# Substitutions in a nanobody against nuclear transport factor 2

The nanobody covers a largely hydrophobic surface of nuclear transport factor 2 from Halieaceae, formed by a helix, neighboring strands and loops bearing acidic side chains. All structures and binding effects here come from computation, and none is an experimental finding.

Target sequence: MDYAKAAAAVQQYMDGLTGEDVSVIVDLYADDAQIEDPIGSDIVSGREAITQFYGGVLANIKGAELSGPIRVAANEVAFPFQITIGAGDAPMYMDIIDVFKFNDEGKVVLMRAFWGPENTRS

Starting nanobody: EVQLQASGGGLVQAGGSLRLSCAASRSTEGAVFQGWYRQAPGKQRELVASIRSRGSTYYPDSVKGRFAISRDNAENTVYLQMNSLKPEDTAVYYCNTVLHRFEIFWGQGTQVTVSS

Computed backbone of the complex, before any changes:
């Protein structure tokens, strides 16, 4: 996987998380892609389920930004980021590492997310 | 929207016990995890107990063996049993429920004060 293409996919993901159009995120995924978020959860499979996974919850996100450099190896990218949920006097933060695995067409076929109770802050 | 109400805090002597409750306004069955956190003045909020959807629990070393998290799905309530309390356990305690990484709900804090 070319570093520049992986970085562009990650930036599109960040933009989609703070945008209003779920298709920005869903377009990153292959039709038969899978999501495990967080690791140990039931697998979300296929475009319809992935659209539902992101649909309706983007309005909760008030911010998303990389918290460090991306790492690219083989056909995968791992990236650390923080999301901000809610506003006012009790904002909520989640520190996450996601990994995208790409197919030969540059689409995400597997997303694995690493986060747990220690990564939630307010 | 899930509203969480934490209760059960108070003043207790060192060596004593308290049970905290976190009541949810509706079912949280299937949440990714639910947890108890504490925050002393001037410090960051820290995890003290968590329970995952399948029931596995976690405790940091500072409270392991003294604190126990449990869940009653019929009552939509998560509990924190705190035994052998120490003055360093003095903090505001918060509960949360995480339905999705984009859906995190926090309760208001309940003060626990442990006198020596």
């Amino acid at each position: 996987m070319d570093y520049a293409k992986a970085a562009a996919a990650v930036q599109q993901y960040m933009d989609g998380l703070t945008g209003e159009d779920v298709s920005v995120i869903v377009d990153l995924y292959a039709d038969d892609a899978q999501i495990e978020d967080p690791i140990g959860s039931d697998i979300v499979s296929g475009r319809e389920a992935i659209t539902q996974f992101y649909g309706g919850v983007l309005a909760n996100i008030k911010g998303a930004e990389l918290s460090g450099p991306i790492r690219v190896a083989a056909n995968e990218v791992a990236f650390p980021f923080q999301i901000t949920i809610g506003a006012g006097d009790a904002p909520m933060y989640m520190d996450i590492i996601d990994v995208f695995k790409f197919n030969d067409e540059g689409k995400v076929v597997l997303m694995r997310a690493f986060w747990g109770p220690e990564n939630t802050r307010s | 929207e899930v509203q969480l109400q934490a209760s059960g805090g108070g003043l207790v002597q060192a060596g004593g016990s308290l049970r905290l409750s976190c009541a949810a306004s509706r079912s949280t069955e299937g949440a990714v995890f639910q947890g108890w956190y504490r925050q002393a003045p001037g410090k960051q909020r820290e995890l003290v107990a968590s329970i995952r959807s399948r029931g596995s629990t976690y405790y940091p070393d500072s409270v392991k063996g003294r604190f126990a998290i449990s869940r009653d799905n019929a009552e939509n309530t998560v509990y924190l049993q705190m035994n052998s309390l120490k003055p360093e356990d003095t903090a505001v305690y918060y509960c949360n429920t995480v339905l999705h990484r984009f859906e995190i709900f926090w309760g208001q804090g309940t003060q626990v004060t442990v006198s020596s």

Numbering runs sequentially along each chain, rather than following an antibody scheme. Each mutant is made from the best design so far and compared with it.

## 1. E103M

Binder Glu103, in CDR3, rests against target Val57. The mutant scores about level with the starting design, which is retained. Methionine only grazes target Val57 and Asn60, suggesting that this position offers little surface to bury.

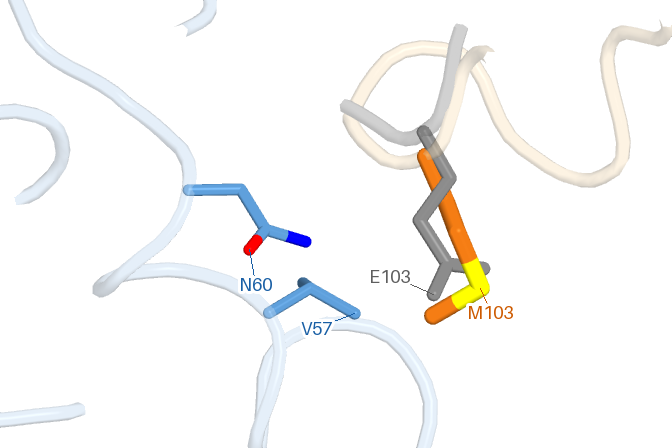
E103M beside target Val57 and Asn60, with the old side chain gray, the new one orange and target residues blue. In every panel, a dashed line is a polar contact in that particular model; the description keeps to bonds found in a majority of the models.

## 2. Y58R

Binder Tyr58, in CDR2, lies against target Glu118. With arginine, the mutant is expected to be a stronger binder, and it becomes the best design so far. Arg58 forms a salt bridge with that glutamate, so charge pairing probably explains the gain.

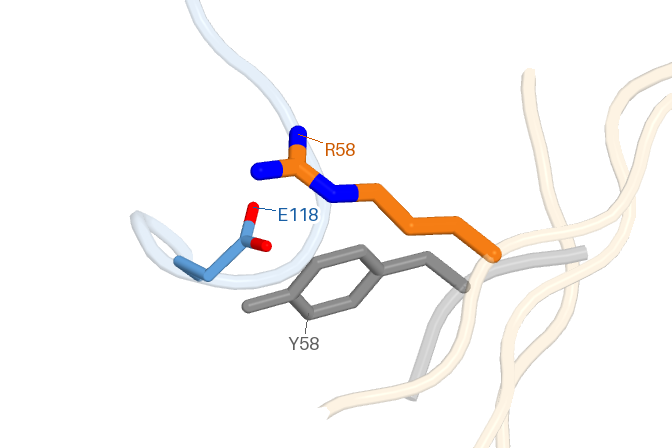
Y58R beside target Glu118.

## 3. F102V

Binder Phe102, in CDR3, nestles among target Leu17, Tyr54, Val57, Ile61 and Ile83, and its backbone hydrogen-bonds to Asn60. The calculation disfavors valine here. It touches target Val57, Asn60, Ile61 and Ile85 but no longer Leu17, Tyr54 or Ile83, and seems too short to fill the pocket.

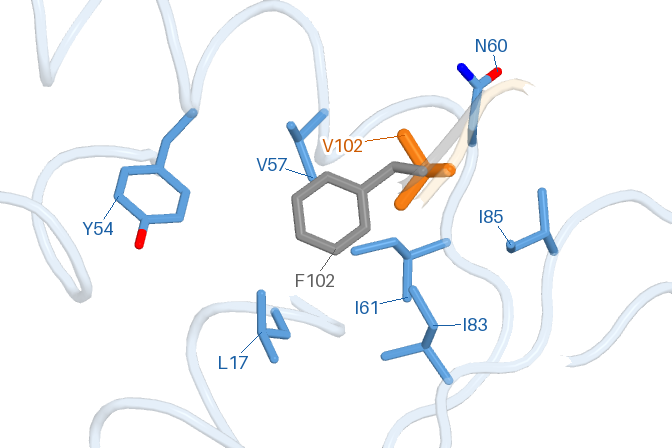
F102V with target Leu17, Tyr54, Val57, Asn60, Ile61, Ile83 and Ile85.

## 4. V98D

Binder Val98, in CDR3, sits against target Trp115. The mutant is a much poorer predicted binder. Aspartate still meets the tryptophan, where burying a charge is probably costly. The binder's framework also loses hydrogen bonds to target Thr120 and Ser122.

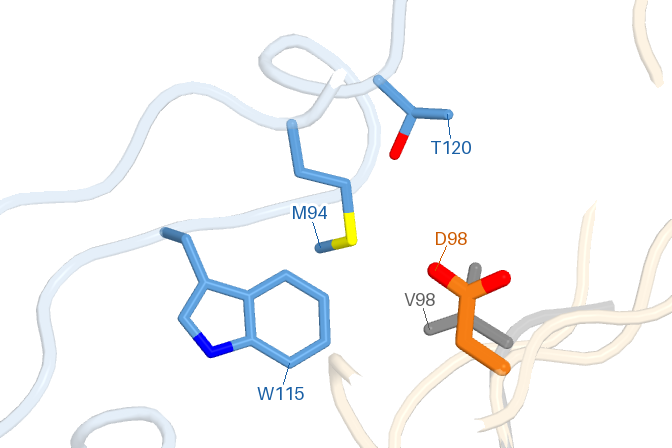
V98D with target Met94, Trp115 and Thr120.

## 5. F33R and N96K

Binder Phe33, in CDR1, covers target Trp115, Gly116, Pro117 and Thr120, while Asn96, in CDR3, just reaches Thr120. This pair scores far below the best design so far. No reliable pose emerges. Two long, charged side chains may suit this uncharged patch badly, though their effects cannot be separated.

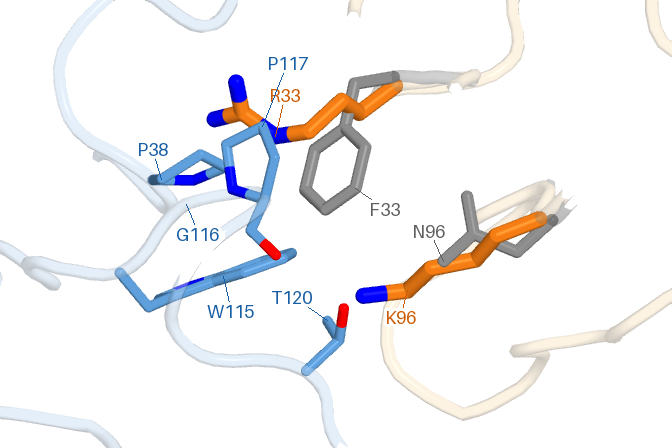
F33R and N96K, laid onto the earlier design's pose, near target Trp115, Pro117 and Thr120.

## 6. R58N and F102V

Binder Arg58 pairs with target Glu118, and Phe102 fills the hydrophobic pocket. Replacing both is strongly disfavored by the calculation. Asn58 offers a hydrogen bond in place of the salt bridge, and Val102 again misses target Leu17, Tyr54 and Ile83. The drop exceeds that for F102V alone, suggesting that R58N adds a cost.

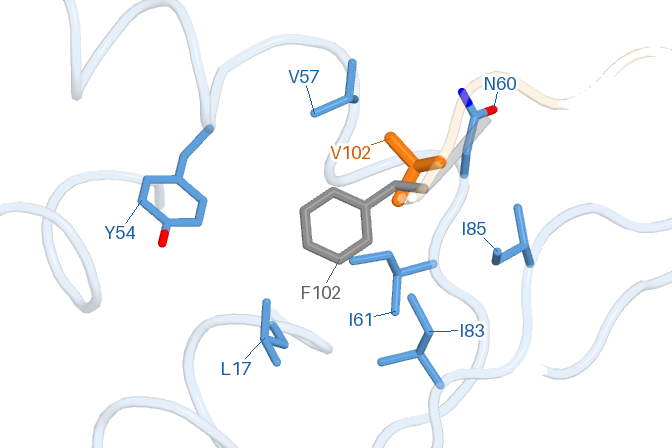
F102V with target Leu17, Tyr54, Val57, Ile61 and Ile83.

## 7. F33N and F102L

Binder Phe33 lies along the target's Trp115 loop, and Phe102 occupies the pocket beside target Ile61. The double mutant is expected to be a far weaker binder. Its placement is too uncertain to reveal contacts. Removing two aromatic rings plausibly sacrifices too much packing.

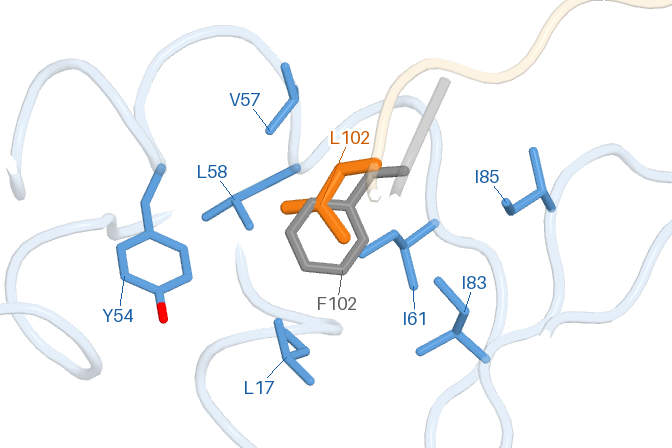
F102L with target Leu17, Tyr54, Val57, Ile61 and Ile83.

## 8. F33Y and N96Y

Binder Phe33 spans target Trp115 to Pro117 and shares Thr120 with the lightly touching Asn96. Two tyrosines make a poorer predicted binder. Tyr33 keeps those contacts except Thr120, Tyr96 merely brushes target Pro117, and binder Tyr37 loses its hydrogen bond to Thr120. The added bulk may unsettle this corner.

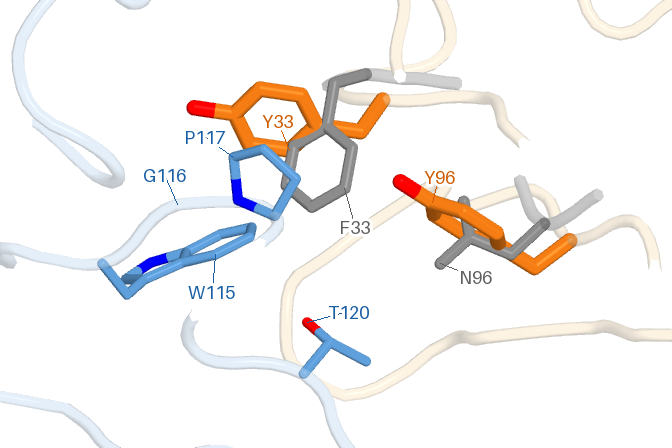
F33Y and N96Y with target Trp115, Gly116, Pro117 and Thr120.

## 9. F33Y and F102Y

Binder Phe33, on the target's Trp115 loop, and Phe102, in the pocket, each gain a hydroxyl. The mutant scores below the best design so far. Tyr33 hydrogen-bonds to target Thr120, while binder Tyr37 stops doing so. Tyr102 loses target Leu17, Tyr54 and the Asn60 bond. A hydroxyl may be unwelcome in the pocket, but neither substitution is isolated.

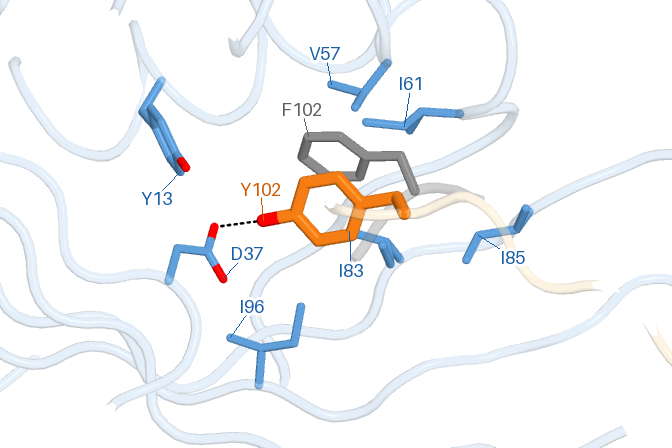
F102Y with target Tyr13, Asp37, Val57, Ile61, Ile83, Ile85 and Ile96.

## 10. F33W and S50K

Binder Phe33 and CDR2 residue Ser50 both touch target Pro117. The calculation strongly disfavors enlarging them together. It finds no dependable pose, so crowding around the proline is only a possible explanation.

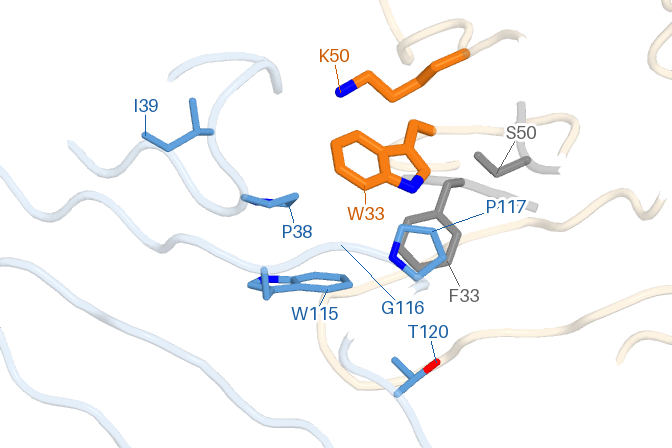
F33W and S50K near target Trp115, Gly116, Pro117 and Thr120.

## 11. E103G and I104V

In the binder's CDR3, Glu103 skims target Val57 and Asn60, while Ile104 presses against Ile85, Met92 and Met94. The mutant is expected to be a much weaker binder. Gly103 makes no lasting contact, and Val104 retains only target Met92. Lost packing on the strands and a floppier CDR3 could both contribute.

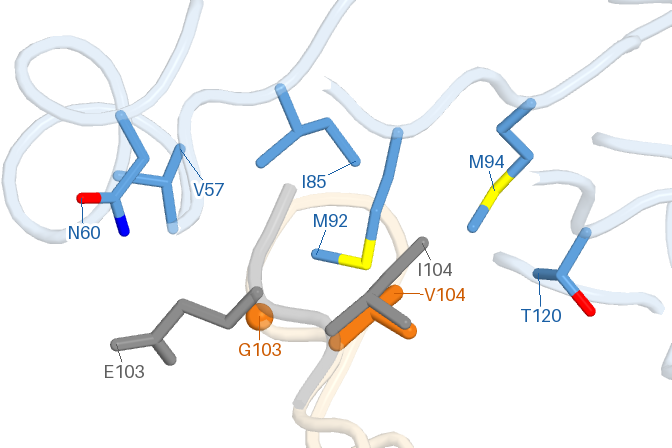
E103G and I104V with target Val57, Asn60, Ile85, Met92 and Met94.

## 12. F102I

Binder Phe102 reaches target Leu17, Tyr54, Val57, Ile61 and Ile83. With isoleucine, the mutant scores far below the best design so far. Only the Val57 and Ile61 contacts survive. As with valine, hydrophobicity alone appears insufficient without the ring's reach and shape.

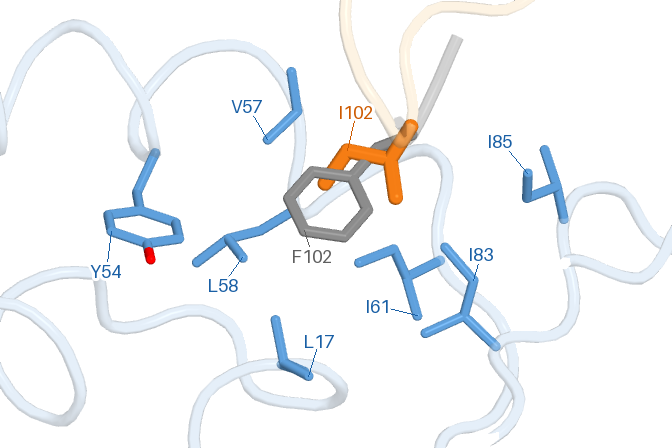
F102I with target Leu17, Tyr54, Val57, Ile61 and Ile83.

## 13. V32F and S50G

Binder Val32, in CDR1, touches target Pro38 and Trp115, and Ser50 meets Pro117. Together, the substitutions give a much poorer predicted binder. The complex cannot be placed with confidence. The ring may be too bulky, or glycine may loosen CDR2.

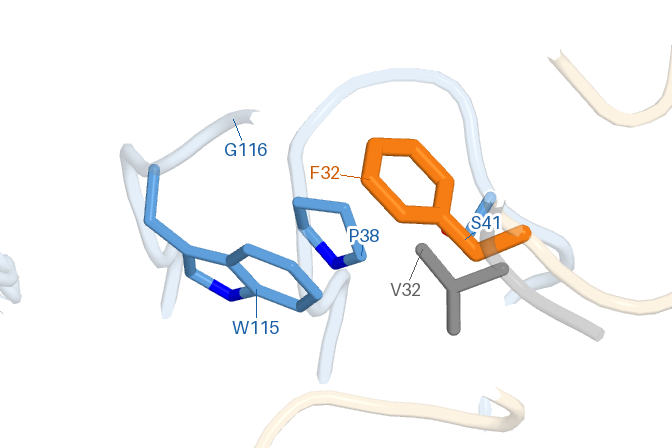
V32F with target Pro38, Ser41, Trp115 and Gly116.

## 14. F33D and R101E

Binder Phe33 covers the target's Trp115 loop. Arg101, in CDR3, forms salt bridges with target Asp37 and Asp98, hydrogen-bonds to Tyr13 and leans on Ile96 and Trp115. The acidic pair is heavily disfavored by the calculation. Asp33 scarcely reaches the loop, and Glu101 sits near both target aspartates, so lost packing and repulsion probably combine.

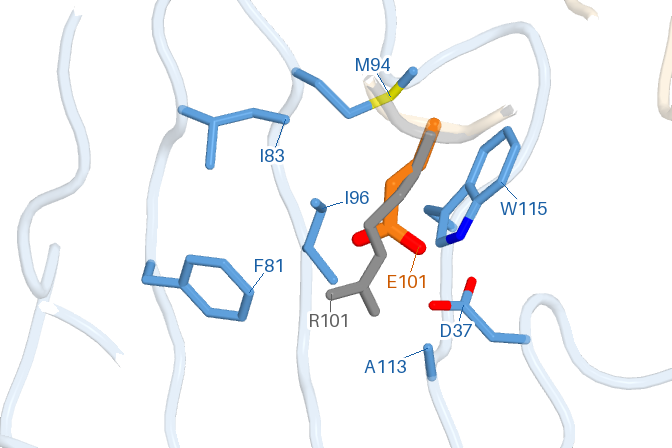
R101E with target Asp37, Ile96 and Trp115.

## 15. H100R and R101A

Binder His100, in CDR3, touches target Phe53 and hydrogen-bonds to its backbone, while Arg101 pairs with target Asp37 and Asp98. This mutant scores above the best design so far and replaces it.

The pose shifts. Arg100 hydrogen-bonds to the backbone of target Asp37 and Asp42 and touches Ser41. Ala101 settles against the target helix at Phe53, Gly56 and Val57, with a backbone hydrogen bond to Asn60. Binder Phe102 gains target Ile96 and Trp115. The rearranged fit apparently outweighs the lost salt bridges, though neither substitution can be credited alone.

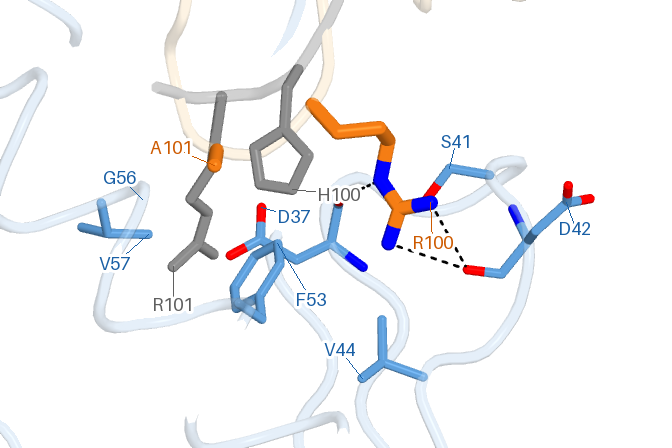
H100R and R101A, with the old binder laid onto the new pose, near target Asp37, Ser41, Asp42, Phe53, Gly56 and Val57.

## 16. F33Y and R58Y

Binder Phe33 now touches target Trp115, Gly116 and Pro117, and Arg58 still pairs with Glu118. The mutant is a better predicted binder, and both substitutions are kept.

Tyr33 lies on target Gly116 and Pro117, and Tyr58 rests against Glu118. Binder Val32 regains target Trp115, and framework residues Gln44 and Arg45 engage Ser122. The contacts do not clearly explain the gain. F33Y appeared in disfavored pairs earlier, and arginine outscored tyrosine at 58, so the shifted pose may have changed these preferences.

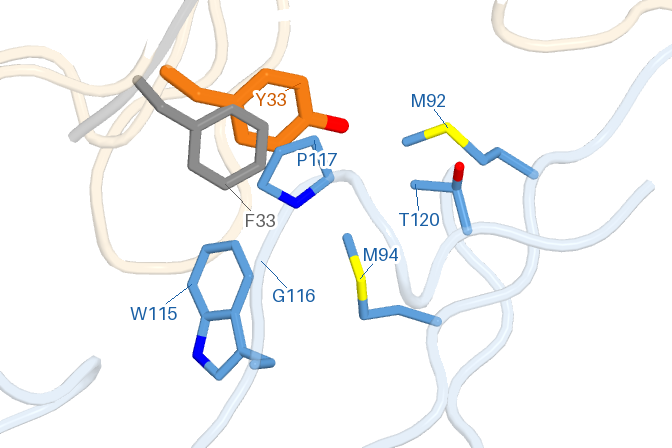
F33Y near target Trp115, Gly116, Pro117 and Thr120.

## The resulting design

The best design overall carries F33Y, H100R and R101A, with position 58 back to tyrosine. It has a confidently modelled interface and is expected to be a much stronger binder than the starting nanobody.

Final nanobody: EVQLQASGGGLVQAGGSLRLSCAASRSTEGAVYQGWYRQAPGKQRELVASIRSRGSTYYPDSVKGRFAISRDNAENTVYLQMNSLKPEDTAVYYCNTVLRAFEIFWGQGTQVTVSS

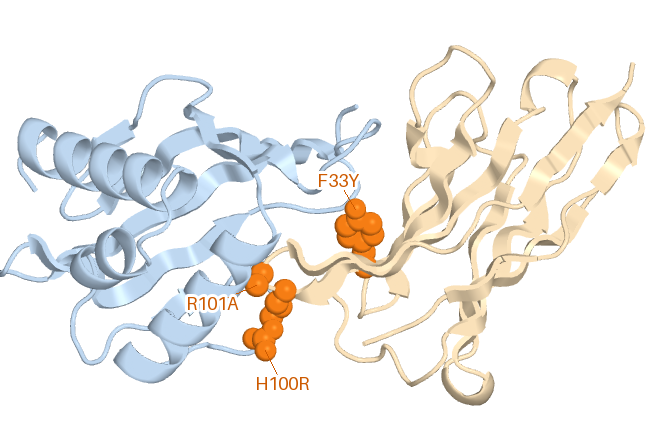
The final complex, with the target pale blue, the binder pale orange and side chains that differ from the start as orange spheres.

## What this target wants

The predictions favor a hydrophobic core supplied by the binder's CDR3: phenylalanine at 102 among target Val57, Ile61 and Ile83, valine at 98 against Trp115, and isoleucine at 104 on the strands. They also favor Arg100 and Ala101 as a pair, the first bonding to the target's Asp42 loop and the second fitting against its helix.

Around target Pro117, the favored designs have phenylalanine or tyrosine at binder position 33, flanked by the small Val32 and Ser50. Target Glu118 accepts arginine or tyrosine at binder position 58, depending on context, and is salt-bridged by binder Arg52 in the final model.

The calculations argue against aliphatic replacements for binder Phe102 and an acid at 98. On the less certain evidence of double mutants, they also discourage charge at 33, an acid near target Asp37 and extra bulk around target Pro117.